Scientist: How does a binder cover a surface where arginines and acidic side chains lie among greasy patches and exposed backbone? That is the problem on this DUF2849 domain-containing protein from Nitratireductor sp.

The target is: MKTITANRLKDGAVVWLTTSGWETSISRAAVLSASDAVDAGLETAARALANREVVEVAAIDVTLDENRQPVPVRLRERIRAFGPTITADPQIAQSLVA

The starting binder, an 85-residue miniprotein, is: SKEKEKRLEKLIEELFESFKKEIGDDDFEGDFKIFQEPPIYQIMLKLIEKNGFELTPETKEKVLKKAKKLADKAYKKIEKLEKNN

Modelled complex:
């Protein structure tokens, strides 16, 4: 099963292709199983890319949890979707801004 | 102009190399939120403007692509740290 993800150019947000457009919650992402459904989703995403709405379009592998919500298979994609499980040092964050 | 574009390209490379050094430091444990695409992207755009460059759509696309690549490196680093804890 696949979902289609990108980054929104306006704010850099991680977004997910839904039946109604791009949204910031993976819980509303269209879950695509057949290859023609994935191809159709990628065509929709290509138009958004050409229109400079998003960058870095990818179809990623997901599974469904017990509540039928999509969960990325790869840890890096789970961190991207749900955030990291460890906390960065705030002082390191400040030094990167300077 | 070609000269202004070359200076901007060099600036973007320098800014991202600086951020990449911070991700390579294993001492960044704590709240990882700043090493995600949106905060990296927003910080980089602010720094580019501070250096006198206009934020065209083309510049935003380049910066966001680089921000995603950098965030992916950070996610890989966090994954390794979690395995070692």
């Amino acid at each position: 099963m696949k979902t289609i993800t990108a980054n929104r150019l306006k704010d850099g947000a991680v977004v997910w292709l839904t039946t109604s457009g791009w949204e910031t919650s993976i819980s509303r992402a269209a879950v695509l199983s057949a290859s023609d459904a994935v191809d159709a989703g990628l065509e929709t995403a290509a138009r958004a890319l050409a229109n400079r709405e998003v960058v870095e379009v990818a179809a990623i592998d997901v599974t469904l949890d017990e509540n039928r919500q999509p969960v990325p298979v790869r840890l890096r994609e789970r961190i991207r979707a749900f955030g990291p499980t460890i906390t960065a040092d705030p002082q390191i964050a400040q030094s990167l801004v300077a | 102009s070609k000269e202004k574009e070359k200076r901007l390209e060099k600036l973007i490379e320098e800014l991202f190399e600086s951020f990449k050094k911070e991700i390579g430091d294993d001492d960044f444990e704590g709240d990882f939120k700043i090493f995600q695409e949106p905060p990296i992207y927003q910080i980089m755009l602010k720094l580019i403007e501070k250096n006198g460059f206009e934020l065209t759509p083309e510049t935003k696309e380049k910066v966001l692509k680089k921000a995603k690549k950098l965030a992916d490196k950070a996610y890989k680093k966090i994954e390794k740290l979690e395995k070692n804890n």

Colleague: It has to match charge and shape together. Every structure and binding outcome here is computed, and none is measured. Each mutant is compared with the baseline, the best design so far.

Scientist: Is it true that changing the binder's Gly30 to Ser would leave binding unaffected?

Colleague: No, predicted binding drops sharply. This loop glycine grazes the target's Ile86, while serine makes no lasting contact, and the binder's Glu37 slips off the target's Asn7. The loop may need a backbone shape that glycine adopts more easily.

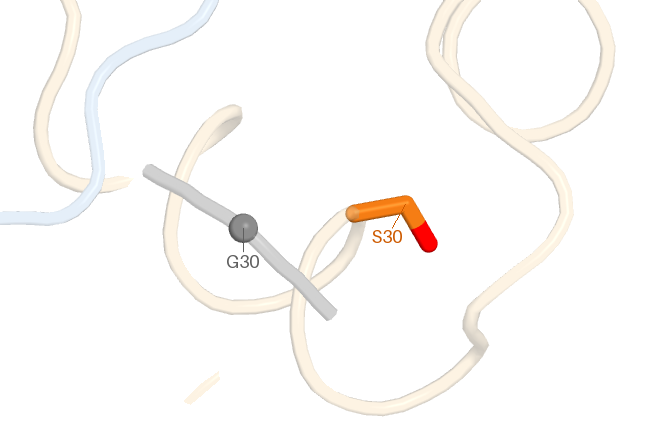
Gly30 to Ser, old binder overlaid on the new pose, with the old side chain gray, the new orange, and no target residue (blue in close-ups) near enough to draw. Throughout, dashed lines are the polar contacts of just the one model drawn; the text goes by what most predictions agree on, which may be fewer bonds.

Scientist: With Lys60 to Gly, would the complex be more or less stable?

Colleague: Much less stable, the predictions say. In the binder's third helix, Lys60 rests against the target's Leu9. Glycine hardly reaches it, and the pose shifts. Losing lysine's greasy stem probably hurts, and glycine may also loosen the helix.

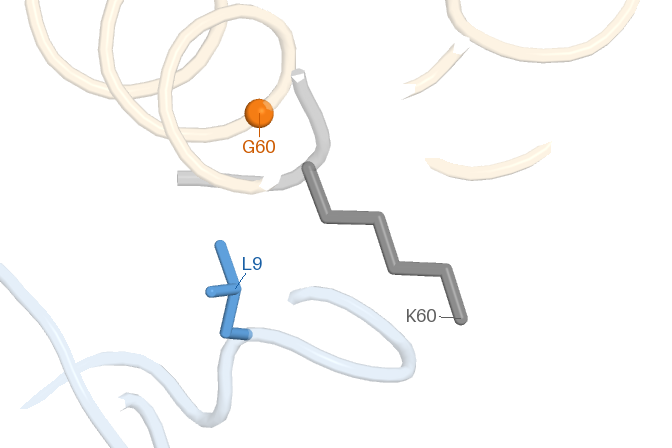
Lys60 to Gly, with the target's Leu9.

Scientist: Imagine a version differing only by Asp27 to Phe. How would its affinity compare?

Colleague: Predicted affinity is far lower. Neither residue at this binder loop position holds steady contact with the target, so the effect looks indirect. The pose moves, bringing the binder's Lys68 near the target's like-charged Arg80.

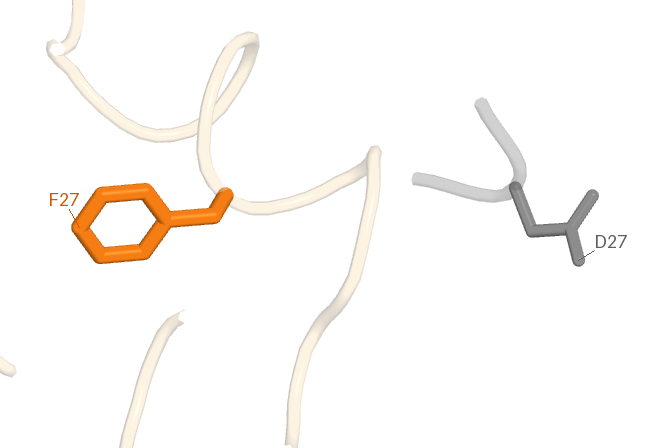
Asp27 to Phe, old binder overlaid on the new pose, with no target residue in range.

Scientist: Would Glu37 to Thr strengthen the grip?

Colleague: No, it greatly weakens the modelled grip. From the binder's second helix, Glu37 lies against the target's Asn7 and forms a salt bridge with its Arg80. Threonine, short and neutral, only brushes the target's Asn7 and Gly12, so reach and charge both seem useful.

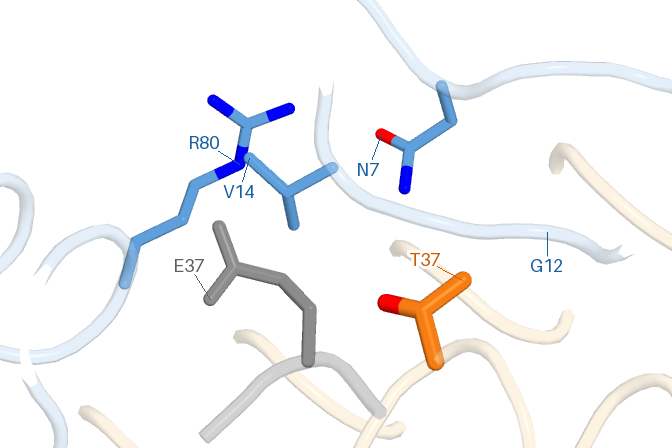
Glu37 to Thr, with the target's Asn7, Gly12, Val14 and Arg80.

Scientist: Would Gln36 to Tyr, Glu37 to Val and Ile78 to Phe together leave binding unaffected?

Colleague: No, predicted binding falls steeply, and no reliable pose emerges. In the baseline, the binder's Gln36 and Ile78 skim the target's Ile79 and Pro84. Valine cannot pair with the target's Arg80, a plausible cause, but the three mutations cannot be separated.

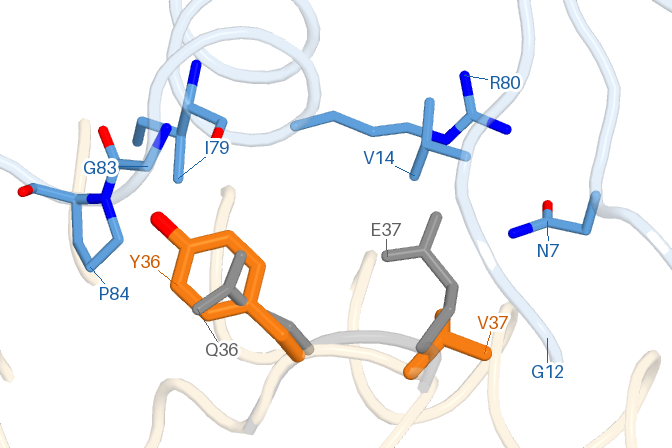
Glu37 to Val and Gln36 to Tyr, overlaid on the earlier pose, with the target's Asn7, Ile79, Arg80 and Pro84.

Scientist: If Lys68 to Val went in, would the complex be more or less stable?

Colleague: More stable in the prediction, so this becomes the baseline. In the binder's third helix, lysine touches the target's Glu56, and valine keeps that contact while adding the target's Asn7. The binder's Asp72 also pairs with the target's Arg76, though some packing on its Arg52 and Leu9 goes. A closer fit against the target's Asn7 may explain the gain.

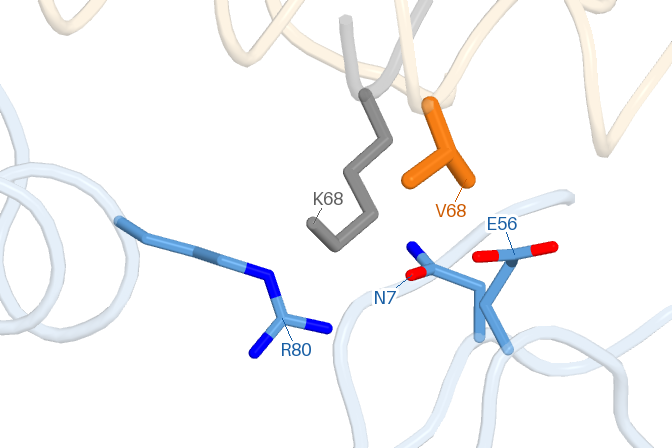
Lys68 to Val, with the target's Asn7, Glu56 and Arg80.

Scientist: How would affinity compare with Glu37 to Asp, Pro38 to Val and Leu64 to Tyr?

Colleague: It is predicted to be far lower, with no trustworthy placement. The binder's Pro38 normally sits on the target's Gly12, and its Leu64 nestles among the target's Asn7, Leu9, Gly12 and Val55. Valine or tyrosine could crowd that area, and aspartate shortens the acid facing the target's Arg80.

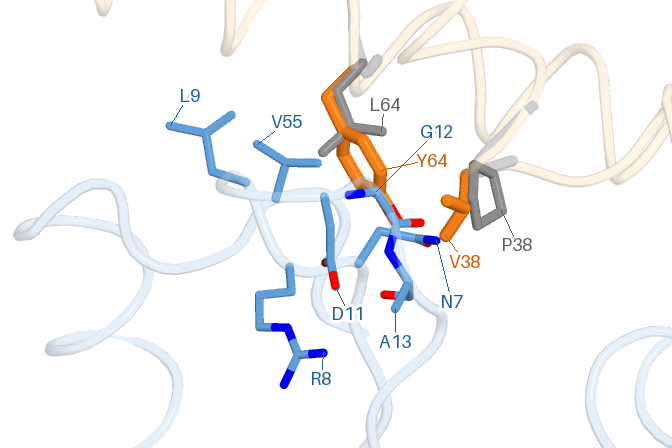
Leu64 to Tyr and Pro38 to Val, overlaid on the earlier pose, with the target's Asn7, Leu9, Gly12 and Val55.

Scientist: Would Pro39 to Asn tighten the hold?

Colleague: No, predicted binding stays roughly where it is, and the baseline stands. Neither residue at this spot in the binder's second helix engages the target, which probably explains the tolerance.

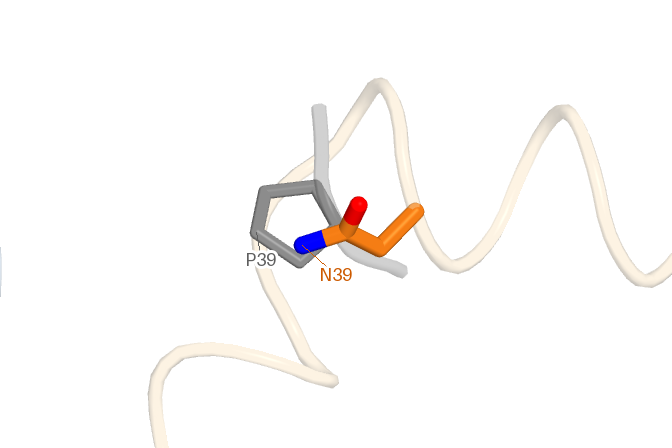
Pro39 to Asn, with no target residue close enough to draw.

Scientist: Is binding indifferent to Leu81 to Lys?

Colleague: No, it is expected to drop. Neither side chain in the binder's third helix has a steady target contact, yet the pose shifts. Perhaps leucine supports the binder's own packing, but the contacts don't settle it.

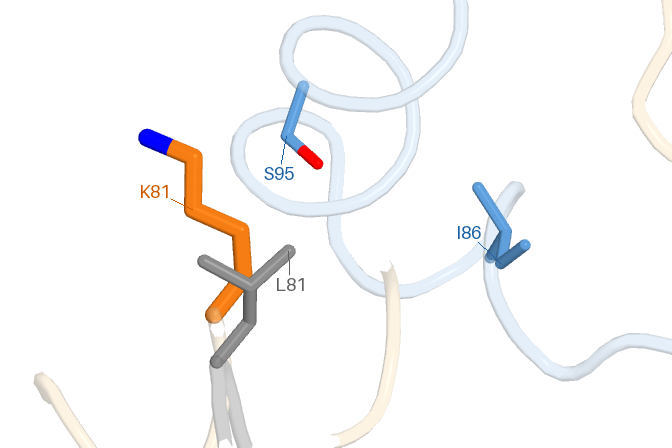
Leu81 to Lys, with the target's Ile86 and Ser95.

Scientist: With Pro38 to Ala, Leu47 to Val and Lys76 to Glu, is the complex more or less stable?

Colleague: More stable as modelled, and all three enter the baseline. Alanine still sits on the target's Gly12, and binder position 47 stays off the interface. The binder's Lys76 faces the target's Arg76, so glutamate turns a repulsion into a salt bridge. That is an appealing explanation, though no mutant isolates it.

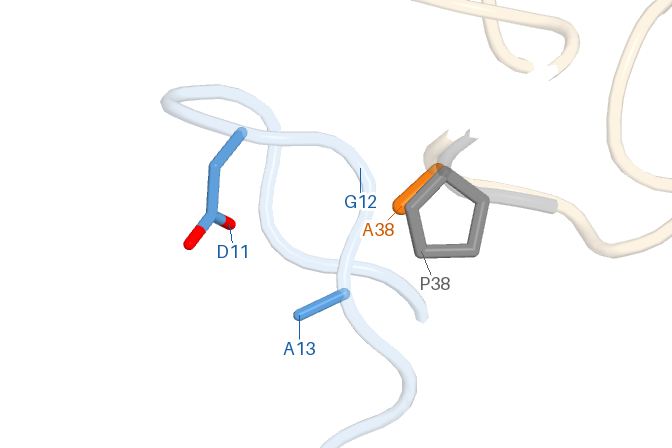
Pro38 to Ala, with the target's Asp11, Gly12 and Ala13.

Scientist: Picture Tyr75 to Met, Ile78 to Leu and Glu79 to Val. Where does affinity land?

Colleague: Lower, by prediction. Methionine keeps tyrosine's contacts with the target's Arg76, Ile79 and Arg80, and leucine adds the target's Pro84. But the binder loses its salt bridges from positions 79 and 76 to the target's Arg76, which may outweigh the extra packing.

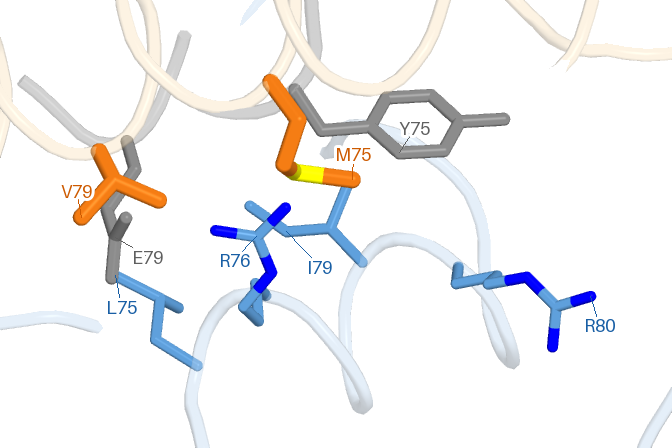
Tyr75 to Met and Glu79 to Val, with the target's Leu75, Arg76, Ile79 and Arg80.

Scientist: Would Glu37 to Thr, Leu64 to Ile and Glu79 to Leu strengthen the grip?

Colleague: No, the computed grip is much weaker. Threonine gives up the salt bridge to the target's Arg80, and leucine the one to its Arg76. Isoleucine keeps the target's Leu9 and Val55 but misses its Asn7 and Gly12. The threonine is damaging alone in the starting binder, so the others' share is unclear.

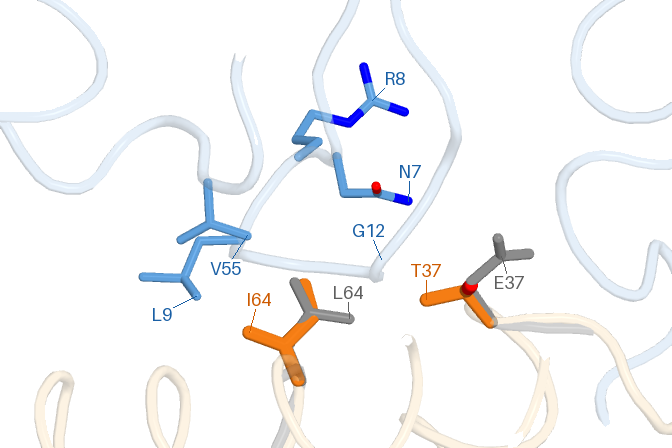
Leu64 to Ile and Glu37 to Thr, old binder overlaid on the new pose, with the target's Asn7, Leu9, Gly12 and Val55.

Scientist: Would Glu37 to Leu alone leave binding as it is?

Colleague: No, predicted binding falls a long way, and the binder finds no convincing position. Leucine offers bulk but no charge for the target's Arg80, so grease seems a poor substitute for the salt bridge.

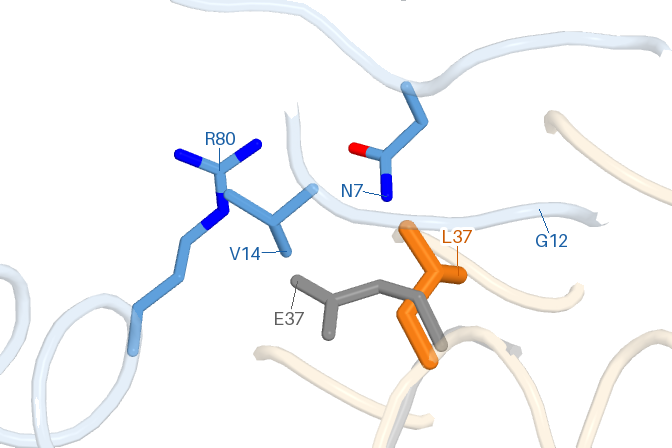
Glu37 to Leu, overlaid on the earlier pose, with the target's Asn7, Gly12, Val14 and Arg80.

Scientist: Does Val68 to Arg make the complex more or less stable?

Colleague: About equally stable in the model, so valine stays. Arginine hydrogen-bonds to the target's Asn7 and still touches its Glu56. However, it approaches the target's positive Arg80, and the binder's Asp72 loses its salt bridge. The gains and costs may cancel.

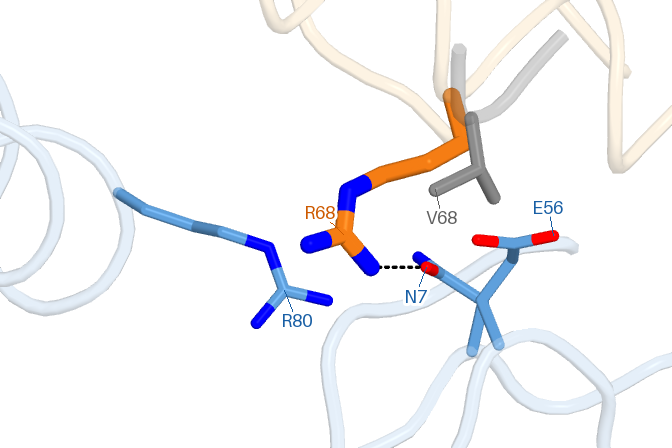
Val68 to Arg, with the target's Asn7, Glu56 and Arg80.

Scientist: Suppose the only difference is Ile78 to Phe. How does affinity compare?

Colleague: Predicted affinity is higher, making this the baseline. From the binder's third helix, isoleucine reaches only the target's Ile79, whereas the ring also covers its Pro84. Broader nonpolar packing likely helps, even though the binder's Glu76 loses its salt bridge.

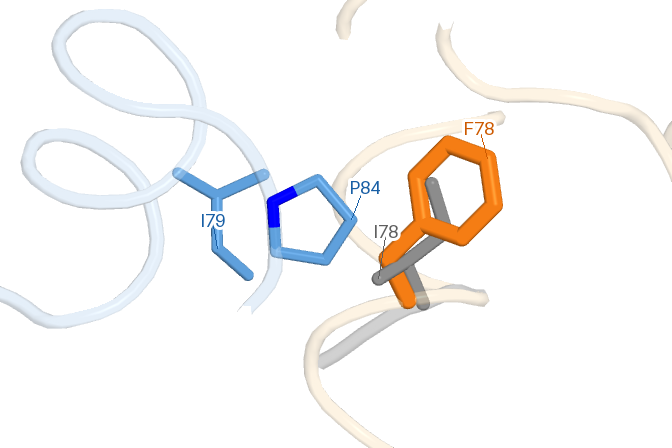
Ile78 to Phe, with the target's Ile79 and Pro84.

Scientist: Would Phe32 to Met, Glu37 to Asp and Glu79 to Trp firm up the grip?

Colleague: No, it is predicted to loosen greatly. The binder's loop residue Phe32 lies on the target's Gly83 and Pro84, and methionine lets go. Tryptophan trades the salt bridge with the target's Arg76 for contact with its Ile79. Aspartate still pairs with the target's Arg80 and hydrogen-bonds to its Asn7, so that pairing alone seems insufficient.

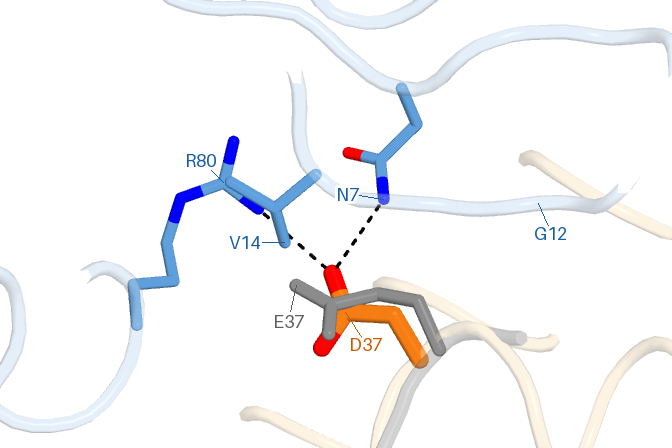
Glu37 to Asp, with the target's Asn7, Gly12, Val14 and Arg80.

Scientist: Is it true that Ala38 to Gly, Tyr41 to Phe and Glu82 to Gln would leave binding unaffected?

Colleague: Yes, essentially, as predicted, and the baseline stays. Glycine gains a backbone hydrogen bond with the target's Gly12, while phenylalanine loses tyrosine's bond to the backbone of the target's Leu9. Glutamine keeps glutamate's hydrogen bonds to the target's Thr85, suggesting charge is dispensable there, though the mutations may offset one another.

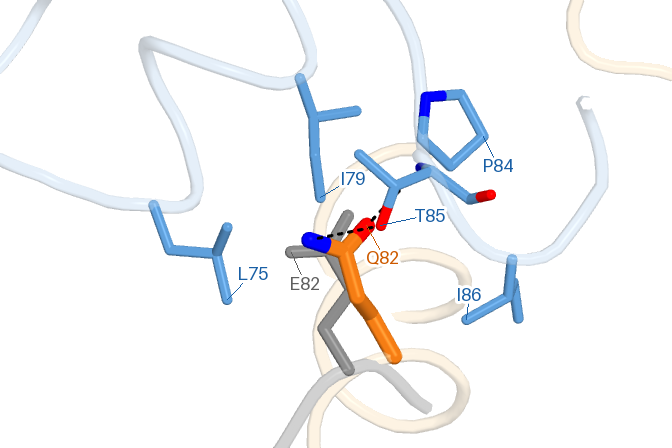
Glu82 to Gln, with the target's Leu75, Pro84, Thr85 and Ile86.

Scientist: What happens to the complex's stability with Ala38 to Val, Leu64 to Ser and Glu82 to Arg?

Colleague: Predicted stability is much lower, and the pose is too uncertain to read. Valine may crowd the target's Gly12, serine shrinks the side chain facing its Leu9 and Val55, and arginine cannot accept hydrogen bonds from its Thr85 as glutamate can. Any of these could contribute.

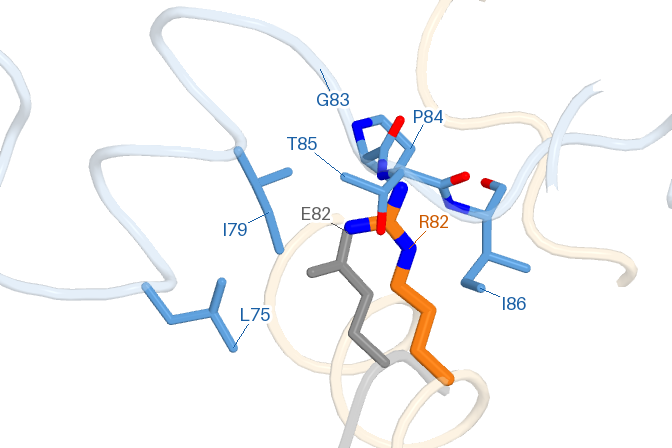
Glu82 to Arg, overlaid on the earlier pose, with the target's Leu75, Pro84, Thr85 and Ile86.

Scientist: And how would affinity compare with just Glu37 to Pro?

Colleague: It is lower in the prediction. Proline packs against the target's Asn7 and Val14 but cannot pair with its Arg80. The packing may partly compensate for the missing charge.

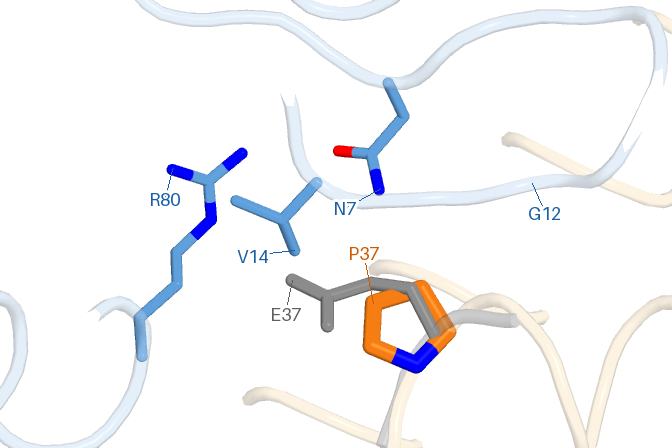
Glu37 to Pro, with the target's Asn7, Gly12, Val14 and Arg80.

Scientist: Which design comes out best overall?

Colleague: The one carrying Pro38 to Ala, Leu47 to Val, Lys68 to Val, Lys76 to Glu and Ile78 to Phe. It is predicted to bind far better than the start, with a confidently modelled interface.

Its sequence is: SKEKEKRLEKLIEELFESFKKEIGDDDFEGDFKIFQEAPIYQIMLKVIEKNGFELTPETKEKVLKKAVKLADKAYEKFEKLEKNN

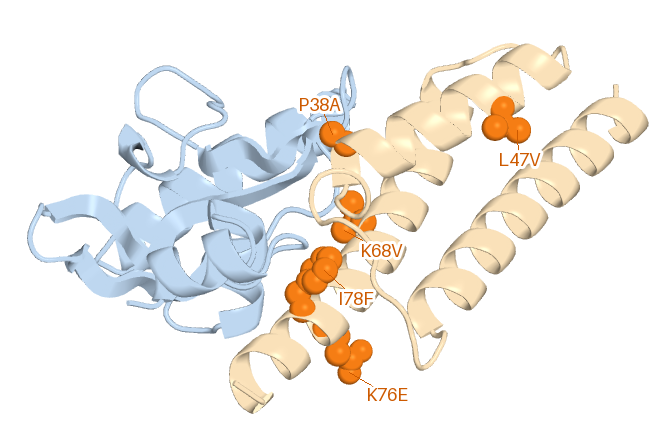
The final complex, target pale blue and binder pale orange, with side chains that differ from the start as orange spheres.

Scientist: So what does this target want from a binder?

Colleague: The predictions favor acids facing its arginines, most clearly the binder's Glu37 against the target's Arg80, with the binder's Asp72 and Glu79 pairing with the target's Arg76. They favor nonpolar cover too: the binder's Phe32 and Phe78 on the target's Pro84, and its Leu64 and the stem of its Lys60 on the target's Leu9.

On the binder, position 38 appears to suit a small residue, 68 one that reaches the target's Asn7, and 82 a hydrogen-bond partner for the target's Thr85. The predictions argue against swapping the binder's Glu37 for a neutral residue, and against assuming that binder residues with little target contact, such as Asp27, Gly30 and Leu81, are free to change.